Designing an antibody Fv against an anti-sigma factor antagonist

The binder covered a mostly helical surface on an anti-sigma factor antagonist from Spirochaetota, where a patch of leucine, isoleucine, phenylalanine and methionine lay among serines and charged residues. All structures and outcomes here were computed, and none was checked by experiment.

Target: MDNINIAKDVRPGCVLLTVTGAVSSYTYGEFESRVHGALKENHVVLDLSGVTAMSSSGLGVLISAYDEGLKYQRRLCILNPSESVRRAIELTGFSEMFTVIKSLDELD

Starting Fv: VH: QITLKESGPTLVKPTQTLTLTCTVSGFSLSSSLDNWIRQPPGKALEWLGVILVGNYKNYNAAFMSRLTITKDNSKNQVVLTMNNMDPVDTATYYCARNADLLLFLVFAYWGQGTLVTVSS VL: DIQMTQSPSSLSASVGDRVTITCKASQDIRDWLAWYQQKPGKAPKLLIYDASSRYTGVPDRFSGSGYGTDFTFTISSLQPEDIATYFCQQYYKSSYTFGQGTKLEIK

In silico complex, binder last:
């Protein structure tokens, strides 16, 4: 059974979500709910360094969240994506759509 | 009900530029992913490219040097422009849309297609 | 680009038969594969996505399986209205690519 853990940290100017585990056909719904919920509060940073697997539905959540962020005039940034996440974004051709950062200091 | 319809010339001479328009109804283009896909007679489908929200575009590498996809949300139109047409570009051209953003890489809605013939 | 190779290129079967079509990818595409049905003069219809999930409204007789490079599409009991060409599509790596198709006819 796939498990996901999403920890929330409210910071000055953004909400940080730290995601650990697999984003799969079984877990993408919780991932979607937490990301969209955070976008209603502020700009969102997704720490995806602990993501062990990224399904096509998980990538779809990232695209859906990017689109939702435009509606609220809020940014979605990806912090330290794991190799699995990085490959999914790069291979499918969406590298330039997302803002990928290596540290929170890049948000200044 | 979502509908897509391709329009434009059916005959183009070699070296000319093809412009096709896809008119979309039943949803706002500002939140859709719109693709152009073609099918040469008797051959496999070829994905040409997509235009997404925020005007992000992704083109098939084989066509990117002569291909432009734009959209006009006020007219609900997606436009394909393809330069320097050649007889091998003869195909039925489709506009197609994903079912939703979670299924954005598969094509659930298609126009009827328009055959474009490239010949002298 | 990832090449998608289907087998067979054509086949004939009787109403009620179990029909199997295969699709091979030139590289690992995980389960990021779709199957389409296309009737003459018509646009394709989406049947299967993520290798094995049926799209909305698709009859239960259509199914798919596979992971990695080898994929199978099955019609459990062929119906007269299933005469069409069937295509696979990978969406793991841009540029997204389609198989050459399998033409299915009734004997």
């Amino acid at each position: 059974m796939d498990n996901i853990n999403i920890a929330k940290d409210v910071r000055p100017g953004c909400v940080l979500l730290t995601v650990t585990g697999a984003v799969s056909s079984y877990t993408y719904g919780e991932f979607e709910s937490r990301v969209h919920g955070a976008l209603k509060e502020n700009h969102v940073v997704l720490d995806l360094s602990g993501v062990t697997a990224m399904s096509s539905s998980g990538l779809g959540v990232l695209i859906s969240a990017y689109d939702e962020g435009l509606k609220y005039q809020r940014r979605l940034c990806i912090l330290n994506p794991s190799e699995s996440v990085r490959r999914a974004i790069e291979l499918t051709g969406f590298s330039e759509m997302f803002t990928v950062i290596k540290s929170l200091d890049e948000l200044d | 009900q979502i509908t897509l319809k391709e329009s434009g010339p059916t005959l183009v001479k070699p070296t000319q530029t093809l412009t096709l328009t896809c008119t979309v109804s039943g949803f706002s283009l500002s939140s859709s992913l719109d693709n152009w896909i073609r099918q040469p007679p008797g051959k496999a489908l070829e994905w040409l490219g997509v235009i997404l929200v925020g005007n992000y575009k992704n083109y098939n590498a084989a066509f990117m040097s002569r291909l432009t996809i734009t959209k006009d949300n006020s007219k609900n139109q997606v436009v394909l422009t393809m330069n320097n047409m050649d007889p091998v570009d003869t195909a039925t051209y489709y506009c197609a849309r994903n079912a939703d953003l979670l299924l954005f890489l598969v094509f659930a809605y298609w126009g009827q297609g328009t055959l474009v013939t490239v010949s002298s | 680009d990832i090449q998608m190779t289907q087998s067979p290129s054509s086949l004939s079967a009787s109403v009620g038969d179990r029909v199997t079509i295969t699709c091979k990818a030139s590289q690992d595409i995980r389960d990021w594969l779709a199957w389409y049905q296309q009737k003459p003069g018509k646009a394709p219809k989406l049947l299967i996505y993520d290798a094995s999930s049926r799209y909305t409204g698709v009859p239960d007789r259509f199914s798919g399986s596979g992971y990695g490079t080898d994929f199978t599409f099955t019609i459990s009991s062929l119906q007269p209205e299933d005469i069409a060409t069937y295509f696979c599509q990978q969406y793991y790596k841009s540029s997204y690519t389609f198989g050459q198709g399998t033409k299915l006819e009734i004997k």

Numbering is sequential along each chain. Binder residues are marked heavy or light, and unmarked ones belong to the target. Each mutant was made from the reference, the best design so far, and its edits were kept only if it scored better.

The first mutant had Y to F at heavy position 56, K to A at light 93 and Y to F at light 96. The tyrosines had hydrogen-bonded to the backbones of G93 and T92 respectively, and the lysine had touched L91. Together the edits increased predicted affinity, giving a new reference. Both bonds vanished, but heavy F56 still lay against F94, E96 and M97, light A93 against L91, and light F96 met T92. The hydroxyls were apparently dispensable beside this greasy patch.

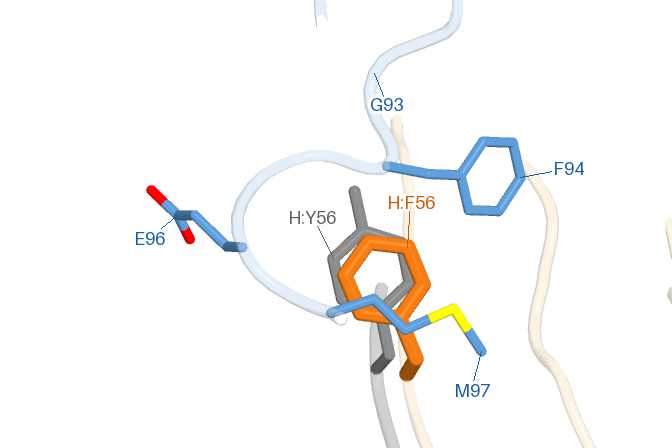
Heavy Y to F at 56 near G93, F94, E96 and M97, with the old side chain gray, the new orange and the target blue. Throughout, dashed lines are the polar contacts of just the one model drawn; only those that persist from model to model count as bonds in the text.

Next came A to Q at light position 93 and F to S at light 96, replacing the residues against L91 and T92. The prediction flagged a large affinity loss. Light Q93 only grazed L91 and light S96 held no lasting contact, so serine was probably too small to cover T92.

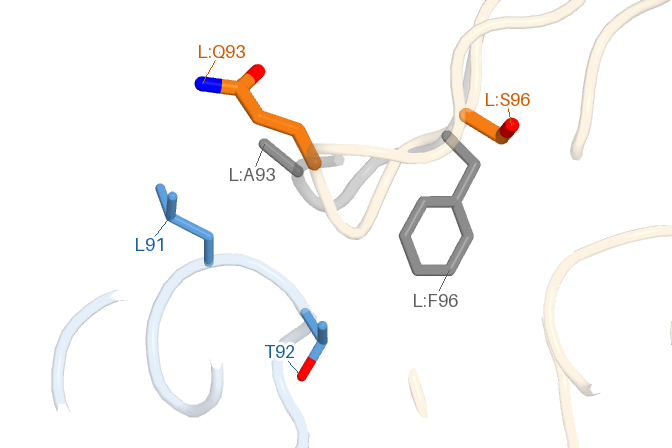
Light A to Q at 93 and F to S at 96, with L91 and T92.

F to H at heavy position 104 and F to Q at light 96 replaced one ring lying on L59, G60 and I63 and another on T92. This mutant was predicted to bind far less strongly than the reference. It could not be placed reliably, perhaps because two hydrophobic contacts had turned polar.

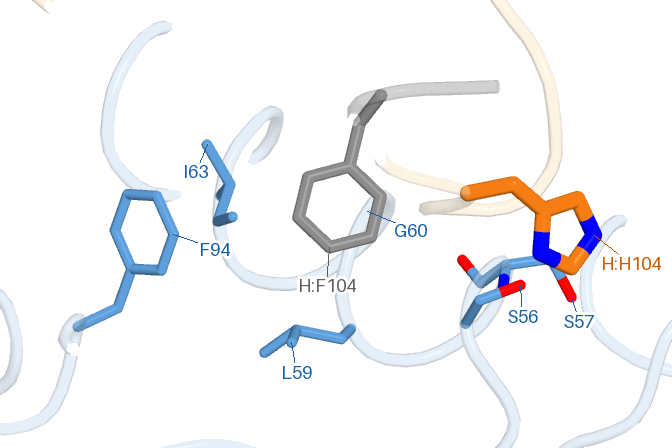
Heavy F to H at 104, overlaid on the earlier pose near L59, G60, I63 and F94.

F to T at heavy position 104 came with W to M at light 32 and S to L at light 94. Besides the ring over G60, this removed a tryptophan covering S55, S56 and L59 and a serine bonded backbone to backbone with L91. Computed affinity came out far behind. No dependable binding mode emerged, plausibly for want of two broad aromatic faces.

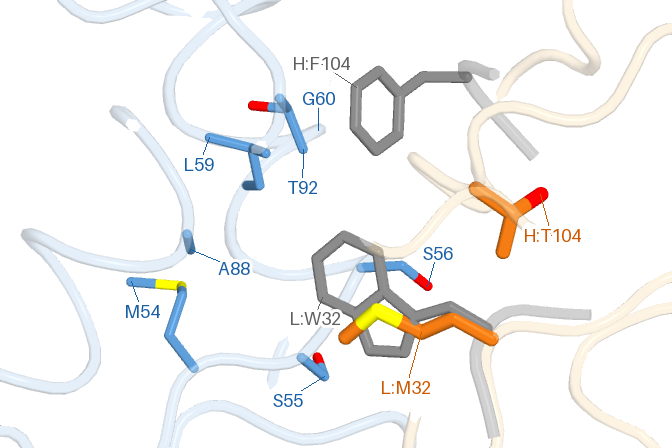
Light W to M at 32 and heavy F to T at 104, overlaid on the earlier pose near S55, S56, L59 and G60.

G to A at heavy position 54 accompanied N to H at heavy 58. The glycine had brushed D67 and L70, while the asparagine had touched G93 and bonded to the T92 backbone. The pair hardly moved predicted binding. Heavy H58 kept both interactions, suggesting that histidine could supply the same hydrogen bond, and heavy A54 stayed peripheral.

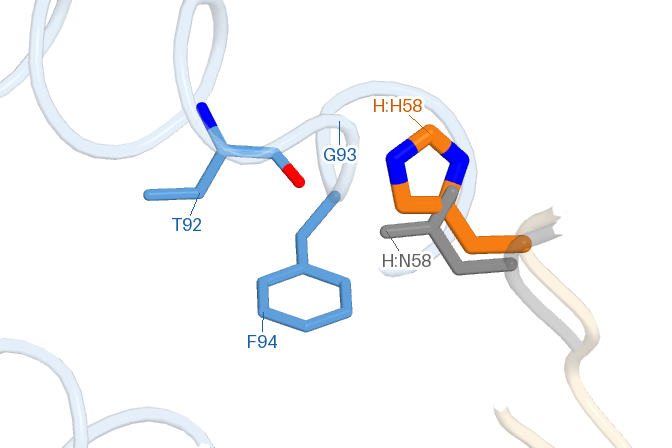
Heavy N to H at 58, with T92, G93 and F94.

S to I at heavy position 31 and N to D at heavy 58 replaced the hydrogen-bond partners of D67 and the T92 backbone. The edits decreased predicted affinity. Heavy I31 rested on I63 and S64, but both bonds were gone, presumably because neither isoleucine nor charged aspartate has a side-chain donor.

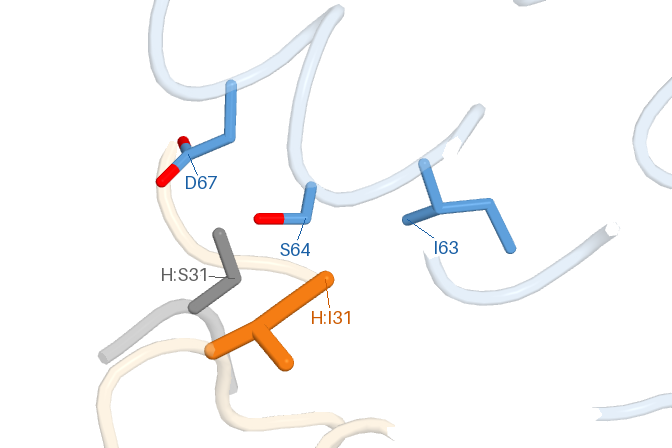
Heavy S to I at 31, with I63, S64 and D67.

Another mutant combined V to R at heavy position 53, F to N at heavy 104 and W to Y at light 32. The valine had skimmed D67, and both aromatics had touched L59. Modelling flagged a large affinity loss. In a shifted pose, heavy R53 gained a backbone hydrogen bond with D67, but heavy N104 lost contact and light Y32 kept only S55. Uncovering L59 likely outweighed the new bond.

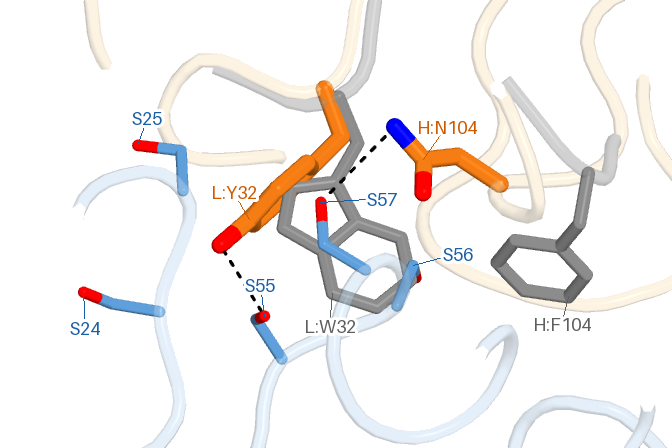
Light W to Y at 32 and heavy F to N at 104 near S55, S56 and S57, with the old binder overlaid on the new pose.

L to N at heavy position 101 and F to L at light 96 altered a leucine touching E32, G60 and S64 and the ring on T92. Predicted binding was far weaker than for the reference. Without a trustworthy pose, either lost hydrophobic surface or the missing ring could have been responsible.

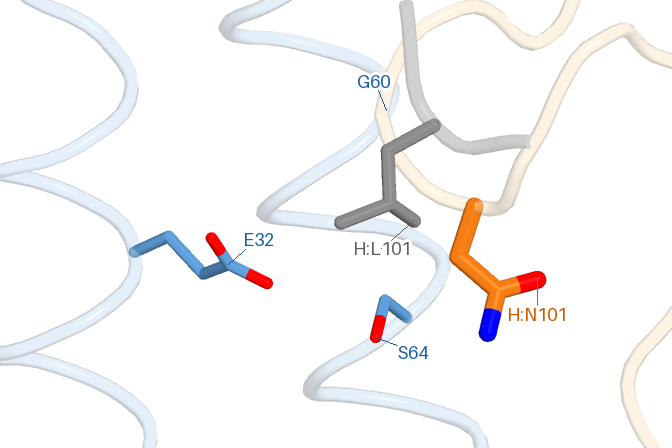
Heavy L to N at 101, with E32, G60 and S64.

V to P at heavy position 53 and S to P at light 95 changed one residue that scarcely reached D67 and one with no stable contact. Computed affinity came out ahead, and both prolines joined the reference. Heavy P53 settled against D67, while light P95 stayed off the target. Proline restricts the backbone, so either edit may have steadied its loop.

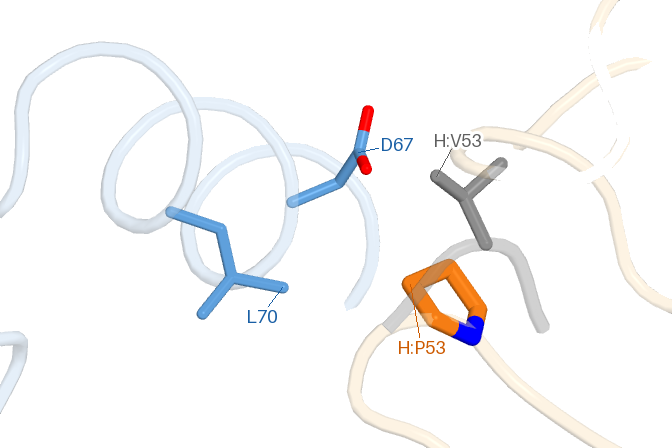
Heavy V to P at 53, with D67 and L70.

S to F at heavy position 31, N to R at heavy 58 and D to S at light 50 replaced residues bonded to D67, the T92 backbone and S56 respectively. The combination greatly impaired predicted binding. The pose was uncertain, possibly because three polar contacts were disturbed at once.

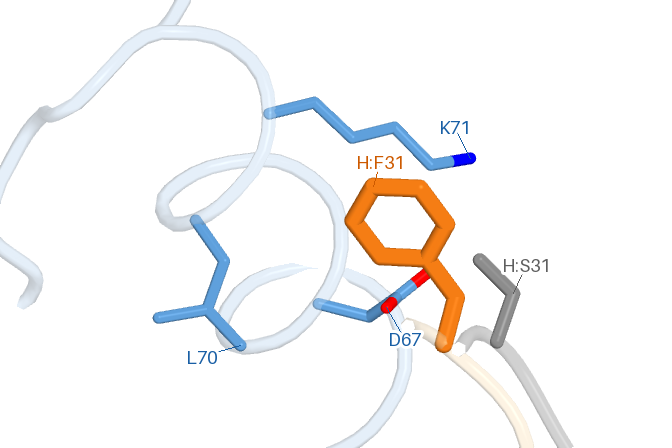
Heavy S to F at 31, overlaid on the earlier pose near D67, L70 and K71.

The heavy chain then took P to V at position 53, N to H at 58 and L to E at 101. The proline had touched D67, the asparagine T92 through F94, and the leucine S64 and D67. These edits sharply decreased predicted affinity. The binder docked differently, with heavy E101 bonding to S25 and S56. Since the valine and histidine had each been tolerated before, repulsion between glutamate and D67 seemed the likeliest cause.

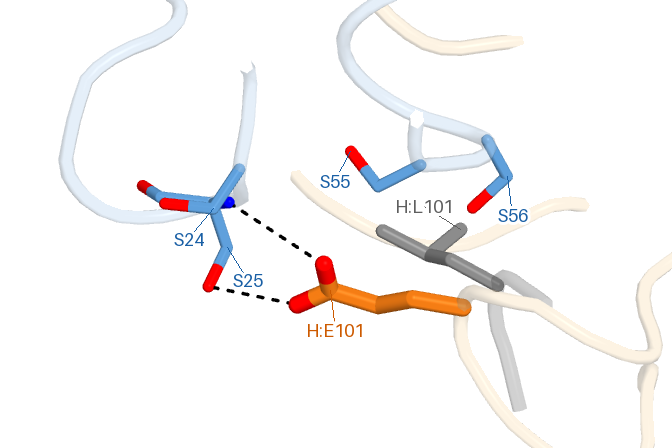
Heavy L to E at 101 near S25, S55 and S56, with the old binder overlaid on the new pose.

V to I at heavy position 50 and A to F at light 93 enlarged residues that had grazed F94 and rested on L91. The prediction flagged little change in affinity. Each kept the same partner, suggesting that the extra bulk fitted but added little.

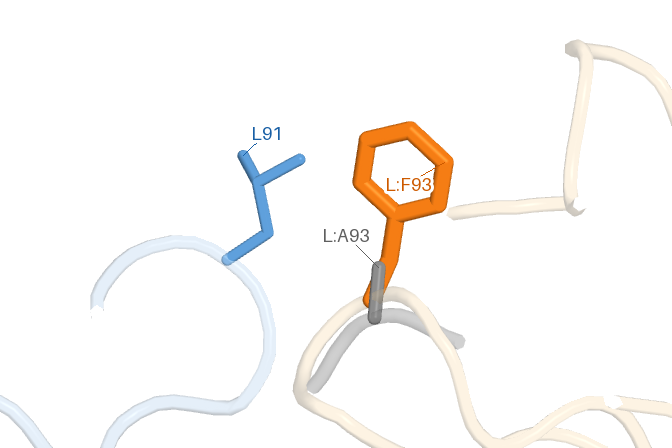
Light A to F at 93, with L91.

F to K at heavy position 56 came with L to W at heavy 101 and R to L at light 30. The phenylalanine had touched Y66, E96 and M97, the leucine S64 and D67, and the arginine had bonded to the M54 backbone. The mutant was predicted to bind about as strongly as the reference. Heavy K56 kept only Y66 and light L30 disengaged, but heavy W101 added I63, so gains and losses may have cancelled.

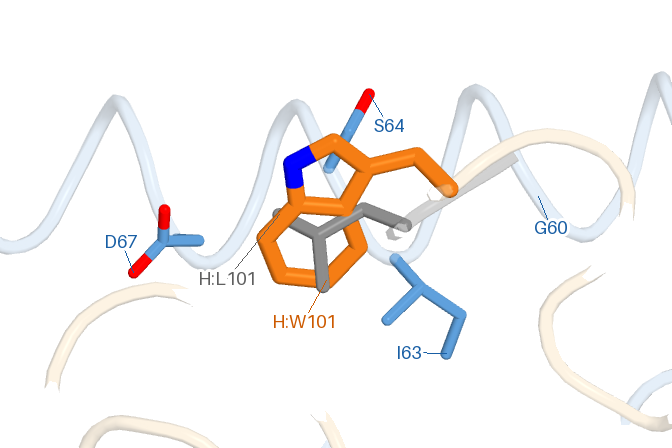
Heavy L to W at 101, with G60, I63, S64 and D67.

S to H at heavy position 31 and S to V at light 94 replaced the serines bonded to D67 and L91. Computed affinity came out far behind. No convincing complex was available to explain it, though larger side chains may have crowded either site.

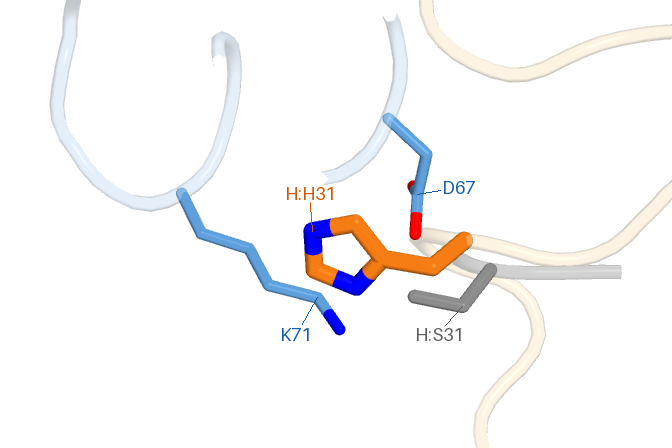
Heavy S to H at 31, overlaid on the earlier pose near D67 and K71.

The same partners of D67 and L91 then changed from S to T at heavy position 31 and S to R at light 94. This severely impaired predicted binding. Heavy T31 only brushed D67, while light R94 traded the L91 bond for one to the T92 backbone and touched G93. Heavy N58 lost those very contacts, suggesting that arginine had displaced it.

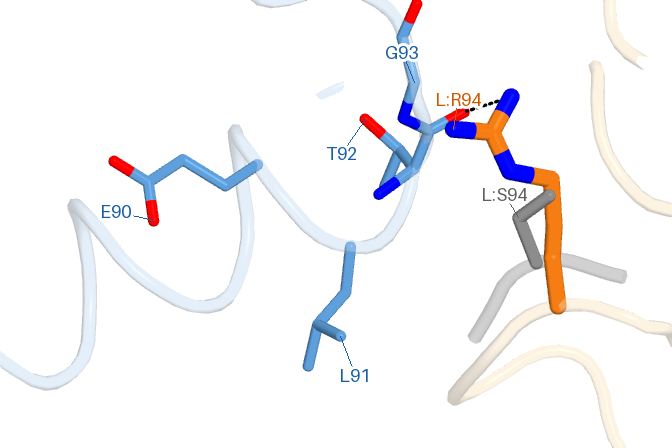
Light S to R at 94, with E90, L91, T92 and G93.

L to A at heavy position 33 and N to G at heavy 55 trimmed one residue just reaching I63 and another without a steady partner. The edits increased predicted affinity and entered the reference. Neither new residue held the target, but heavy L52 gained I63, heavy F56 swapped Y66 for F94, and the heavy G54 backbone bonded to D67 in place of heavy S31. The benefit was probably indirect, with extra room or backbone freedom letting the loop settle.

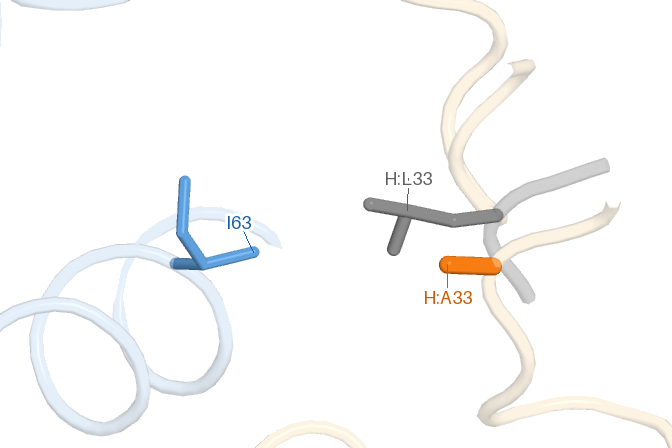
Heavy L to A at 33, with I63.

A to K at light position 93 and F to Y at light 96 restored the starting residues where alanine had touched L91 and phenylalanine T92. Modelling flagged essentially unchanged affinity, so the reference stood. Light K93 kept L91, and light Y96 regained its bond to the T92 backbone, which perhaps only repaid the cost of stripping water from the hydroxyl.

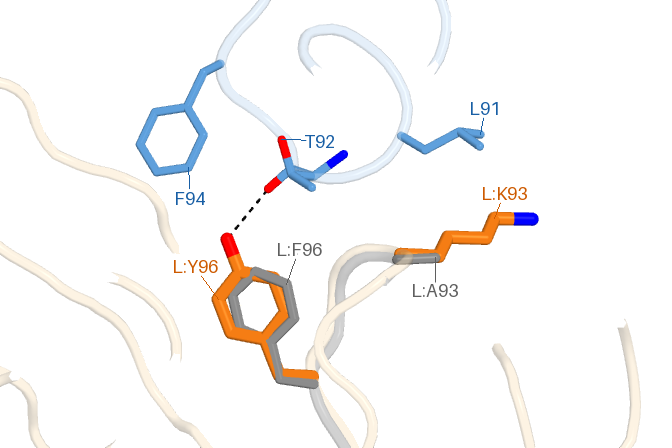
Light F to Y at 96 and A to K at 93, with L91, T92 and F94.

The best design carried heavy A33, P53, G55 and F56 with light A93, P95 and F96. It was predicted to bind far better than the start, with a confidently modelled interface.

Final Fv: VH: QITLKESGPTLVKPTQTLTLTCTVSGFSLSSSADNWIRQPPGKALEWLGVILPGGFKNYNAAFMSRLTITKDNSKNQVVLTMNNMDPVDTATYYCARNADLLLFLVFAYWGQGTLVTVSS VL: DIQMTQSPSSLSASVGDRVTITCKASQDIRDWLAWYQQKPGKAPKLLIYDASSRYTGVPDRFSGSGYGTDFTFTISSLQPEDIATYFCQQYYASPFTFGQGTKLEIK

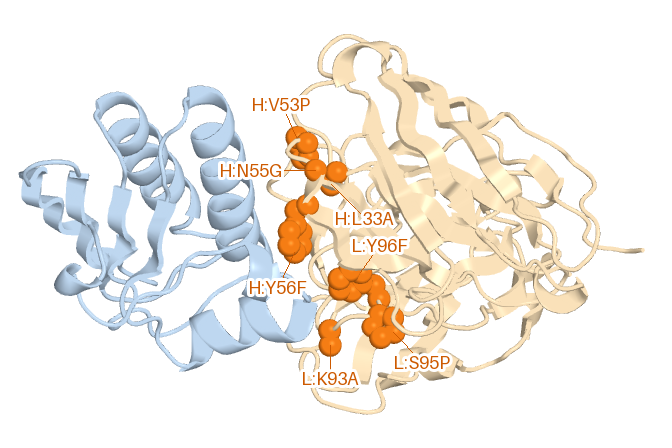
The final complex, with the target pale blue, the binder pale orange and side chains differing from the start as orange spheres.

Overall, the predictions favored aromatic cover: heavy F104 over L59, G60, I63 and F94, light W32 over S55, S56 and L59, and F or Y at light 96 against T92. Around these, they favored hydrophobic residues at heavy 52, 101 and 102, a donor such as N or H at heavy 58, and serines at heavy 31 and light 94. Proline and small residues in the supporting loops appeared helpful, while light 93 accepted A, K or F.

The predictions argued against polar replacements at heavy 104 or 101, aspartate at heavy 58, losing the ring at light 96, and enlarging either serine. Because every mutant combined edits, these preferences for individual positions remained inferences.